# Mutating a minibinder against a bacterial tetratricopeptide repeat protein

The target is a bacterial tetratricopeptide repeat protein, or possibly one domain of it.

Target sequence: MTTFFKLSVLLLGTAIAQISAAEISYEQELKQGCAKIKSYAQLGKKYYDQRDYAKAIDQFELQASWTHFCILNQEESGSKLTARDMDLANNNVGLSYAKSGQPLWARAWFLRDGTTDTSRFNLKQLPPPAISSSLEGTYVRPNGFGQWYYVFVSKKAKSYQIDFQGYYFGLRGLIYGPNMGNFTIQMPLSQKQAQYRYQDCKIDLAFNADTKIGQFITIKQSESDSACGFGHNVFADGIYQKVESDLNQKTSKGSP

The binder is a helical miniprotein of 63 residues.

Starting sequence: MSFFEQFRRLFRRLRRNPDSPFFRFFVFYLRRRYGLEFLREVASDLSDDEFDDLLDSLDSSAF

The site on the target combines helices (including Glu29, Leu62, Trp66 and Phe69), strands (Gln147, Asp163, Gln165, Tyr167 and Met180) and loops (Ala21 to Ser25, Phe169 and Pro178).

Every structure and every effect on binding described here is computed, not measured. Each step mutates the incumbent, meaning the best binder so far, and is judged against it.

## Step 1

Is Arg13→Ser likely to strengthen binding?

Result: No, it is predicted to be neutral. In the binder's first helix, Arg13 lies against target Tyr150 and Tyr167 and hydrogen-bonds to target Gln165. The short serine only grazes Tyr150, and binder Arg16 also loses a hydrogen bond to the target backbone. The contacts do not explain why these losses cost so little. The starting design remains the incumbent.

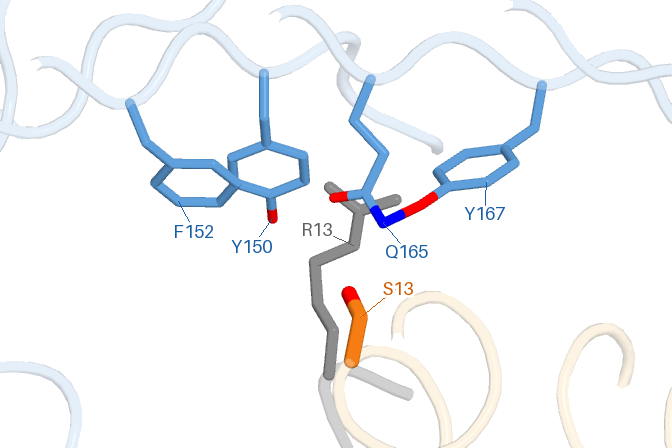
Arg13→Ser beside target Tyr150, Gln165 and Tyr167, with the old side chain gray, the new one orange and the target's residues blue. Dashes in these pictures mark polar contacts in a single prediction; the text goes by what most predictions agree on, which may be fewer bonds.

## Step 2

Would the Arg9→Asn variant outcompete the incumbent for the target?

Result: Plausibly not; as modelled, they look evenly matched. Binder Arg9, also in the first helix, forms a salt bridge with target Asp163 and rests on target Gln165. Asparagine, shorter and uncharged, gives up the bridge and hardly reaches Gln165. The bridge may contribute little, as is common where water competes for charged groups. The mutation is not kept.

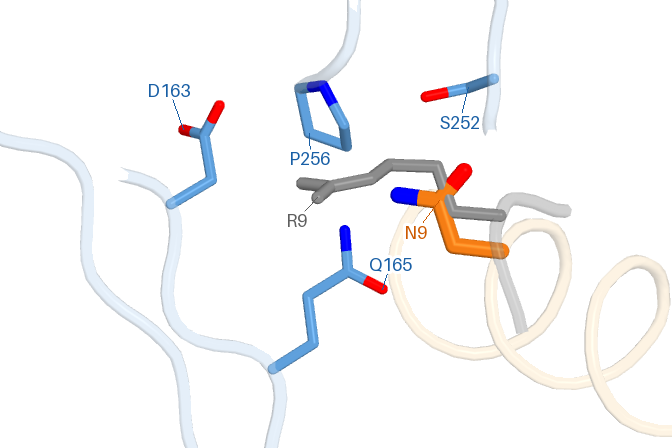
Arg9→Asn near target Asp163 and Gln165.

## Step 3

Say whether Phe25→Met together with Ala62→Pro raises binding.

Result: It doesn't; predicted binding is flat. In the binder's second helix, Phe25 contacts target Glu29, Phe69 and Leu174. Methionine keeps Phe69 and Leu174 and adds target Phe169 and Gly173, suggesting that a flexible hydrophobic chain can stand in for the ring.

In the binder's tail, Ala62's backbone hydrogen bond to target Ser25 gives way to a proline contact with target Glu29. The two mutations could be offsetting each other, and neither is carried forward.

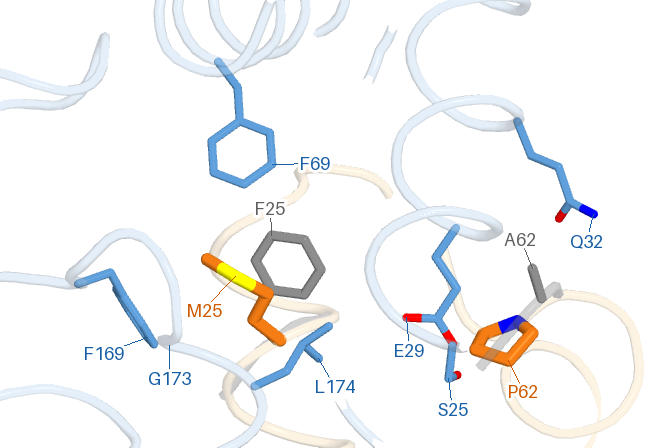
Phe25→Met and Ala62→Pro with target Ser25, Glu29, Phe69, Phe169 and Leu174.

## Step 4

True or false: Phe63→Tyr would boost the binder's affinity for the target.

Result: False; computed affinity stays level. The binder's last residue only brushes target Ser25 as phenylalanine and makes no lasting contact as tyrosine, so the added hydroxyl apparently finds no partner. Binder Ala62 loses its hydrogen bond to Ser25 at no evident cost. The incumbent stands.

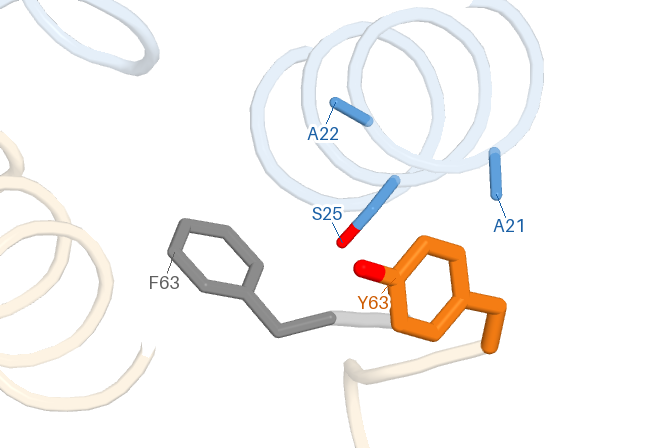
Phe63→Tyr near target Ala21, Ala22 and Ser25, with the old binder laid onto the new pose.

## Step 5

Would ordering Phe7→Tyr give you a better binder than the incumbent?

Result: Yes, a better binder is predicted. Either ring at this first-helix position rests on target Met180, a natural pairing of an aromatic face with a sulfur-containing side chain. Tyrosine gains no new contact, and binder Ala62 again loses its bond to target Ser25, so the contacts leave the improvement unexplained. The hydroxyl may simply suit a partly exposed position. Tyr7 joins the incumbent.

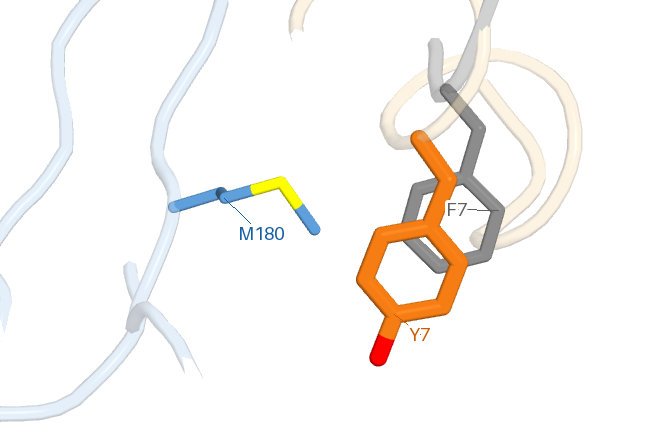
Phe7→Tyr beside target Met180.

## Step 6

Characterise the effect of Phe22→Lys on binding to the target.

Result: Unfavourable: predicted binding suffers. Near the start of the binder's second helix, Phe22 sits against target Ser65, Phe145, Gln147 and Phe169. The lysine variant cannot be placed reliably, so its contacts are unknown. A likely difficulty is burying a positive charge in a partly aromatic patch with no acidic partner. The incumbent keeps Phe22.

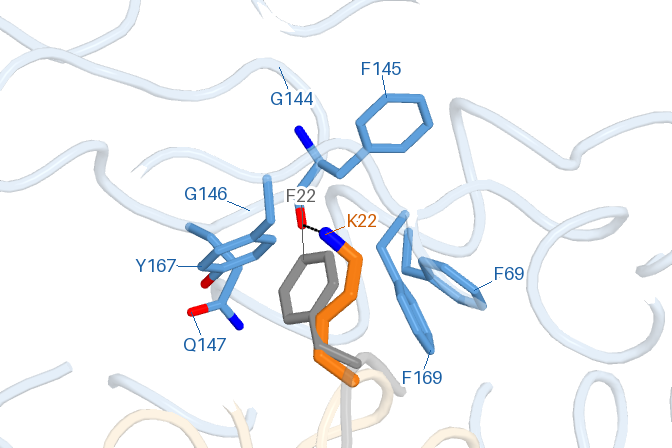
Phe22→Lys among target Phe145, Gln147 and Phe169.

## Step 7

Is Phe26→Tyr combined with Arg32→Lys likely to strengthen binding?

Result: No, the pair is expected to weaken it. Both lie in the binder's second helix, where Phe26 meets target Phe169 and Pro178 and Arg32 just reaches target Ile175. The variant has no dependable bound structure. A hydroxyl may be unwelcome in the nonpolar surroundings of position 26, but neither mutation can be blamed alone. Both are dropped.

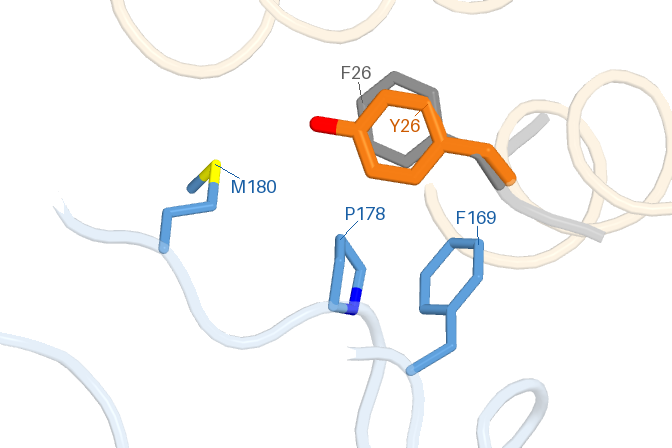
Phe26→Tyr near target Phe169, Pro178 and Met180, with the variant laid onto the earlier design's pose.

## Step 8

Would the Phe22→Val variant outcompete the incumbent for the target?

Result: Plausibly not; the prediction has them about even. Valine retains the ring's contacts with target Phe145, Gln147 and Phe169 and loses the one with target Ser65. Elsewhere, binder Arg16 gains a salt bridge to target Asp58. The aromatic ring thus seems dispensable when its replacement is nonpolar. The incumbent is unchanged.

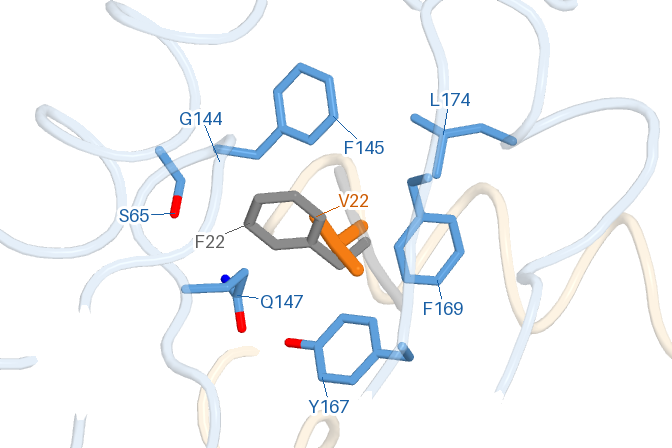
Phe22→Val with target Ser65, Phe145, Gln147 and Phe169.

## Step 9

Say whether Phe25→Val together with Phe26→Trp raises binding.

Result: It doesn't; it lowers predicted binding sharply. In the incumbent, Phe25 nestles among target Tyr26, Glu29, Leu30, Trp66, Phe69 and Leu174, while binder Phe26 covers target Phe169 and Pro178. No trustworthy placement emerges for the variant. Valine may underfill the first pocket and tryptophan may crowd the second, though their effects cannot be separated. Both phenylalanines stay.

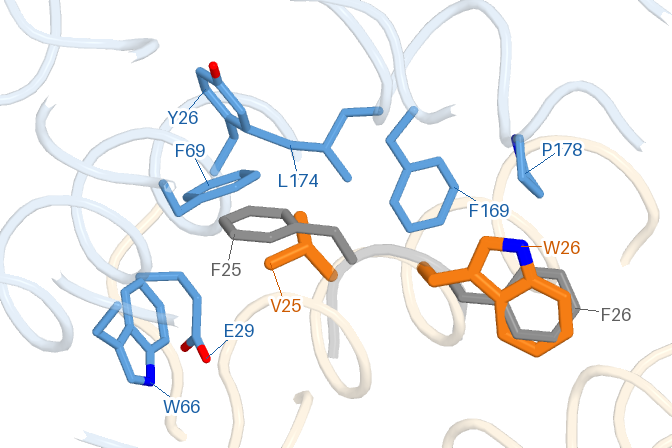
Phe25→Val and Phe26→Trp laid onto the earlier design's pose, with target Trp66, Phe69, Phe169, Leu174 and Pro178.

## Step 10

True or false: Phe22→Ala would boost the binder's affinity for the target.

Result: True, predicted affinity goes up. Alanine still touches target Gln147 and Phe169 but no longer reaches target Ser65 or Phe145, so added contact is not the explanation. With lysine worse and valine level, a reasonable inference is that a small nonpolar residue lets the second helix sit more comfortably. Alanine's strong preference for helices may also help. Ala22 is carried forward with Tyr7.

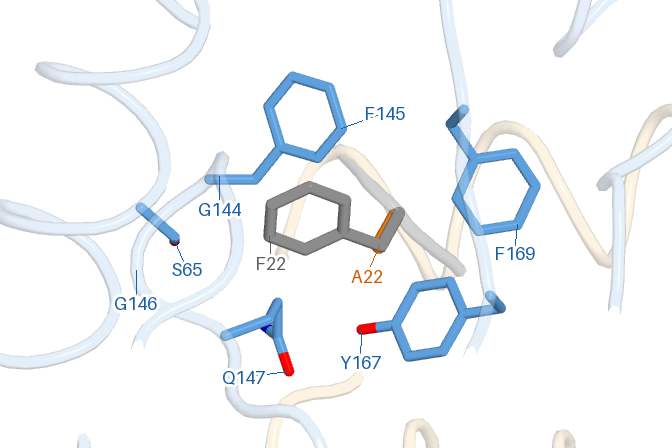
Phe22→Ala with target Ser65, Phe145, Gln147 and Phe169.

## Step 11

Would ordering Arg32→Ile give you a better binder than the incumbent?

Result: No, a worse binder is predicted. Binder Arg32 now leans on the target's Ala22, whereas isoleucine holds no consistent contact with the target. The shorter, branched side chain probably lacks the reach to meet this loop, and it also removes a charge. Arg32 stays.

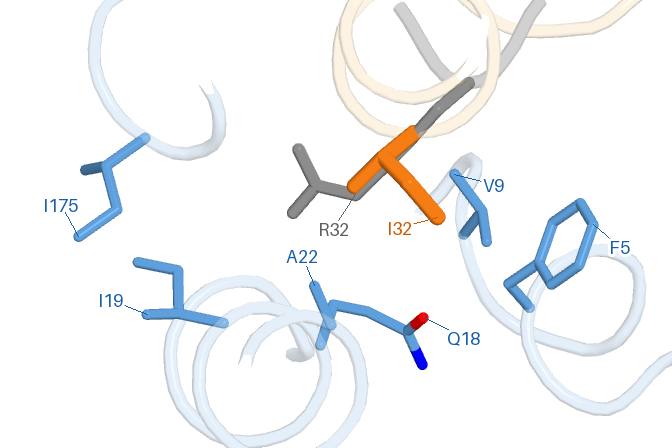
Arg32→Ile near target Ile19, Ala22 and Ile175.

## Step 12

Characterise the effect of Phe28→Arg together with Leu58→Phe on binding to the target.

Result: Favourable: modelled binding improves. Neither original residue engages the target steadily. From the binder's second helix, Arg28 now forms a salt bridge with target Glu29 and a hydrogen bond to target Ser25, while Phe58 in the fourth helix only skims Glu29. Pairing arginine with an acidic side chain is the more obvious explanation, but no variant isolates it. Both mutations enter the incumbent.

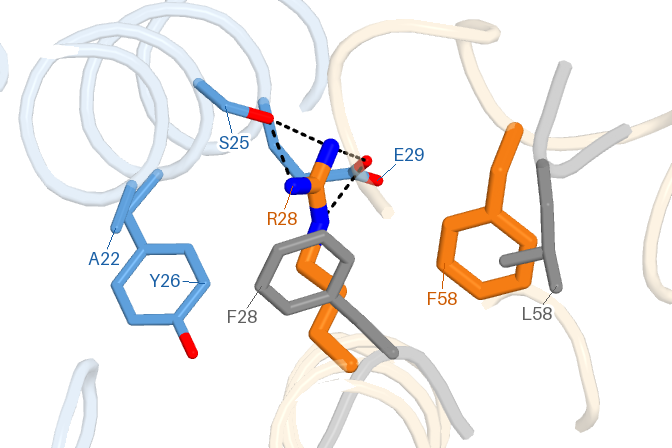
Phe28→Arg and Leu58→Phe with target Ser25, Tyr26 and Glu29.

## Step 13

Is Ala62→Ile likely to strengthen binding?

Result: No, the predicted effect is neutral. In the binder's tail, alanine scarcely meets target Ser25, while isoleucine settles against both Ala22 and Ser25 of the target. Contact between two loops may gain too little to repay the cost of holding them still. The mutation is set aside.

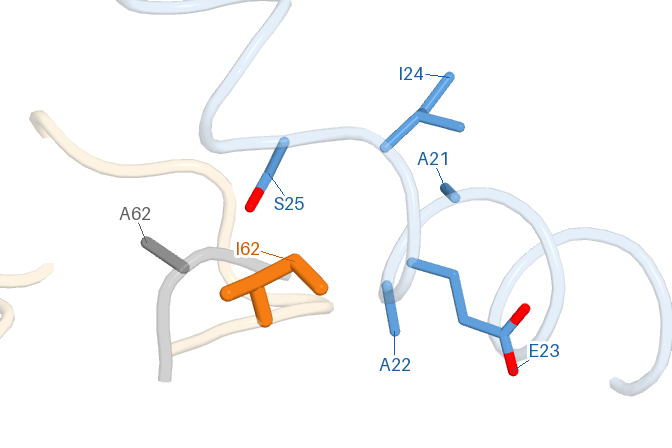
Ala62→Ile beside the target stretch from Ala21 to Ser25.

## Step 14

Would the Asp19→Thr variant outcompete the incumbent for the target?

Result: No, it is predicted to lose by a wide margin. Asp19, in the loop between the binder's first two helices, lies against target Leu62 and hydrogen-bonds through its backbone to target Trp66. Threonine keeps that bond but loses Leu62, and binder Asn17 loses its hydrogen bond to target Glu61. New contacts from binder Phe63 to target Glu29 and Trp66 evidently do not compensate.

Aspartate often caps the start of a helix, and it may shape this turn in a way that branched threonine cannot. Asp19 stays.

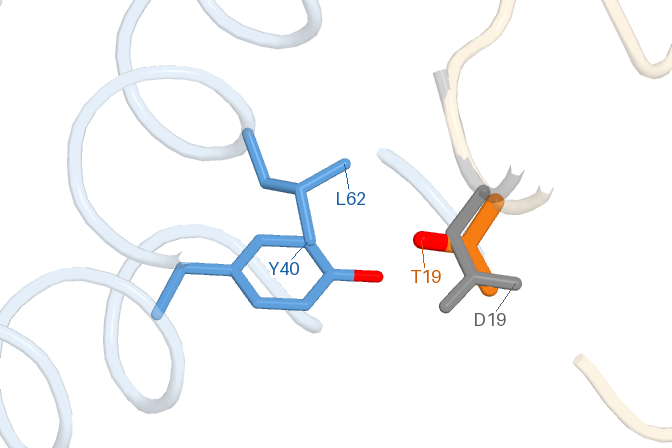
Asp19→Thr near target Tyr40 and Leu62.

## Step 15

Say whether Gln6→Met raises binding.

Result: It doesn't; computed binding is flat. Gln6, in the binder's first helix, touches target Met180 and hydrogen-bonds to target Asn182. Methionine preserves the Met180 contact without the bond, which suggests that the bond is dispensable or that nonpolar contact makes up for it. The incumbent stands.

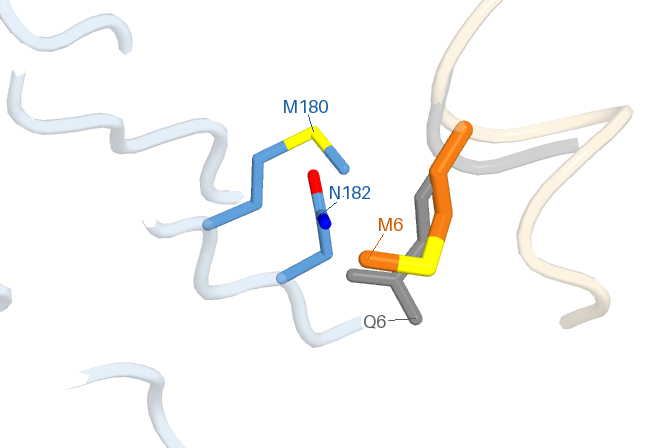
Gln6→Met beside target Met180 and Asn182.

## Step 16

True or false: Phe3→Arg would boost the binder's affinity for the target.

Result: True, affinity is predicted to rise. Early in the binder's first helix, Phe3 rests on target Met180, which arginine only grazes. The new contacts appear far away: binder Phe58 and Ser60 make backbone-to-backbone hydrogen bonds with target Ile24 and Ala22 respectively, and binder Phe63 meets target Ile24.

Binder Arg16 also parts from the like-charged target Lys253, although that happens in step 15 without benefit. How position 3 produces the gain is unclear. Arg3 joins the incumbent.

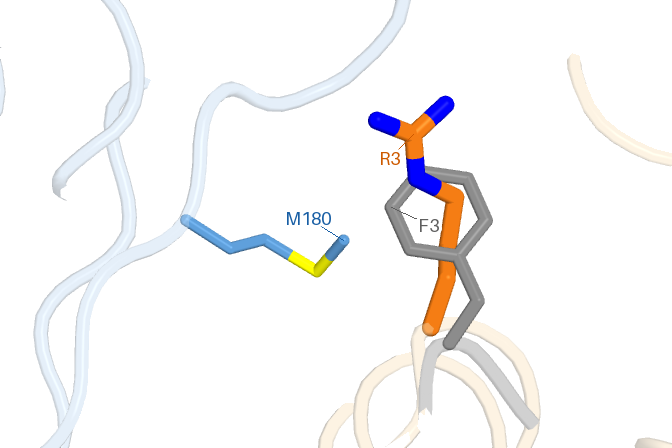
Phe3→Arg beside target Met180.

## Step 17

Would ordering Pro21→Leu give you a better binder than the incumbent?

Result: No, a far worse binder is predicted. At the start of the binder's second helix, Pro21 fits against target Ser65, Trp66 and Phe69. Leucine loses Ser65, and the binder shifts on the target. Binder Leu14 gains contact with target Tyr167, but binder Arg16 loses its salt bridge to target Glu61, and binder Arg9 and Phe25 pull away from target Gln165 and Tyr26 respectively. Proline's compact, rigid ring probably both starts the helix and seats it on the aromatic patch. Pro21 stays.

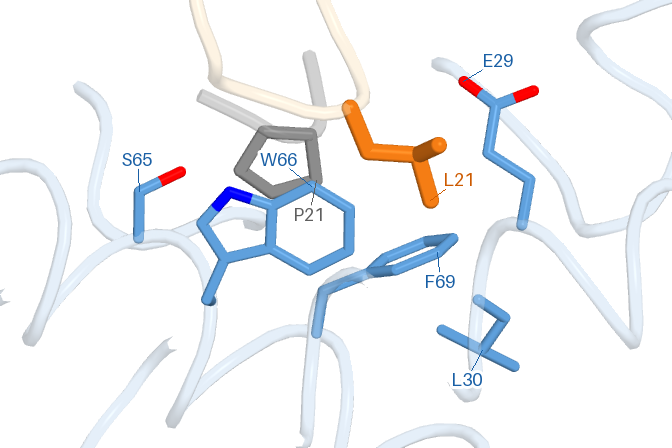
Pro21→Leu with target Ser65, Trp66 and Phe69.

## The best design and what the target wants

The best design overall is the incumbent from step 16, carrying Phe3→Arg, Phe7→Tyr, Phe22→Ala, Phe28→Arg and Leu58→Phe. It is predicted to bind far better than the starting design, and its interface is modelled with confidence.

Final sequence: MSRFEQYRRLFRRLRRNPDSPAFRFFVRYLRRRYGLEFLREVASDLSDDEFDDLLDSFDSSAF

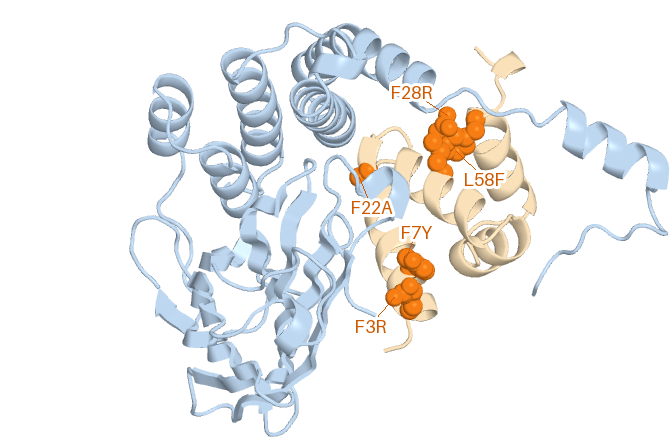
The final complex, with the target pale blue, the binder pale orange and the side chains that differ from the start as orange spheres.

The predictions favour a binder anchored by the turn into its second helix, with Asp19 and Pro21 against the target helix bearing Leu62, Trp66 and Phe69. They favour a small nonpolar residue at binder position 22 and large hydrophobic ones at 25 and 26. Phenylalanine serves at both, and methionine appears tolerable at 25. Binder Arg24 and Arg28 supply positive charge to target Glu29, with Arg28 assessed only alongside Phe58, and arginine is preferred to isoleucine at position 32.

Along the binder's first helix, the predictions favour Arg3 and Tyr7, for reasons the contacts leave open. Positions 6, 9 and 13, like 62 and 63 in the tail, accept the replacements tried with little predicted change.

The changes to avoid, by the same predictions, are threonine at 19, leucine at 21, lysine at 22 and isoleucine at 32, along with the pairs Val25 with Trp26 and Tyr26 with Lys32.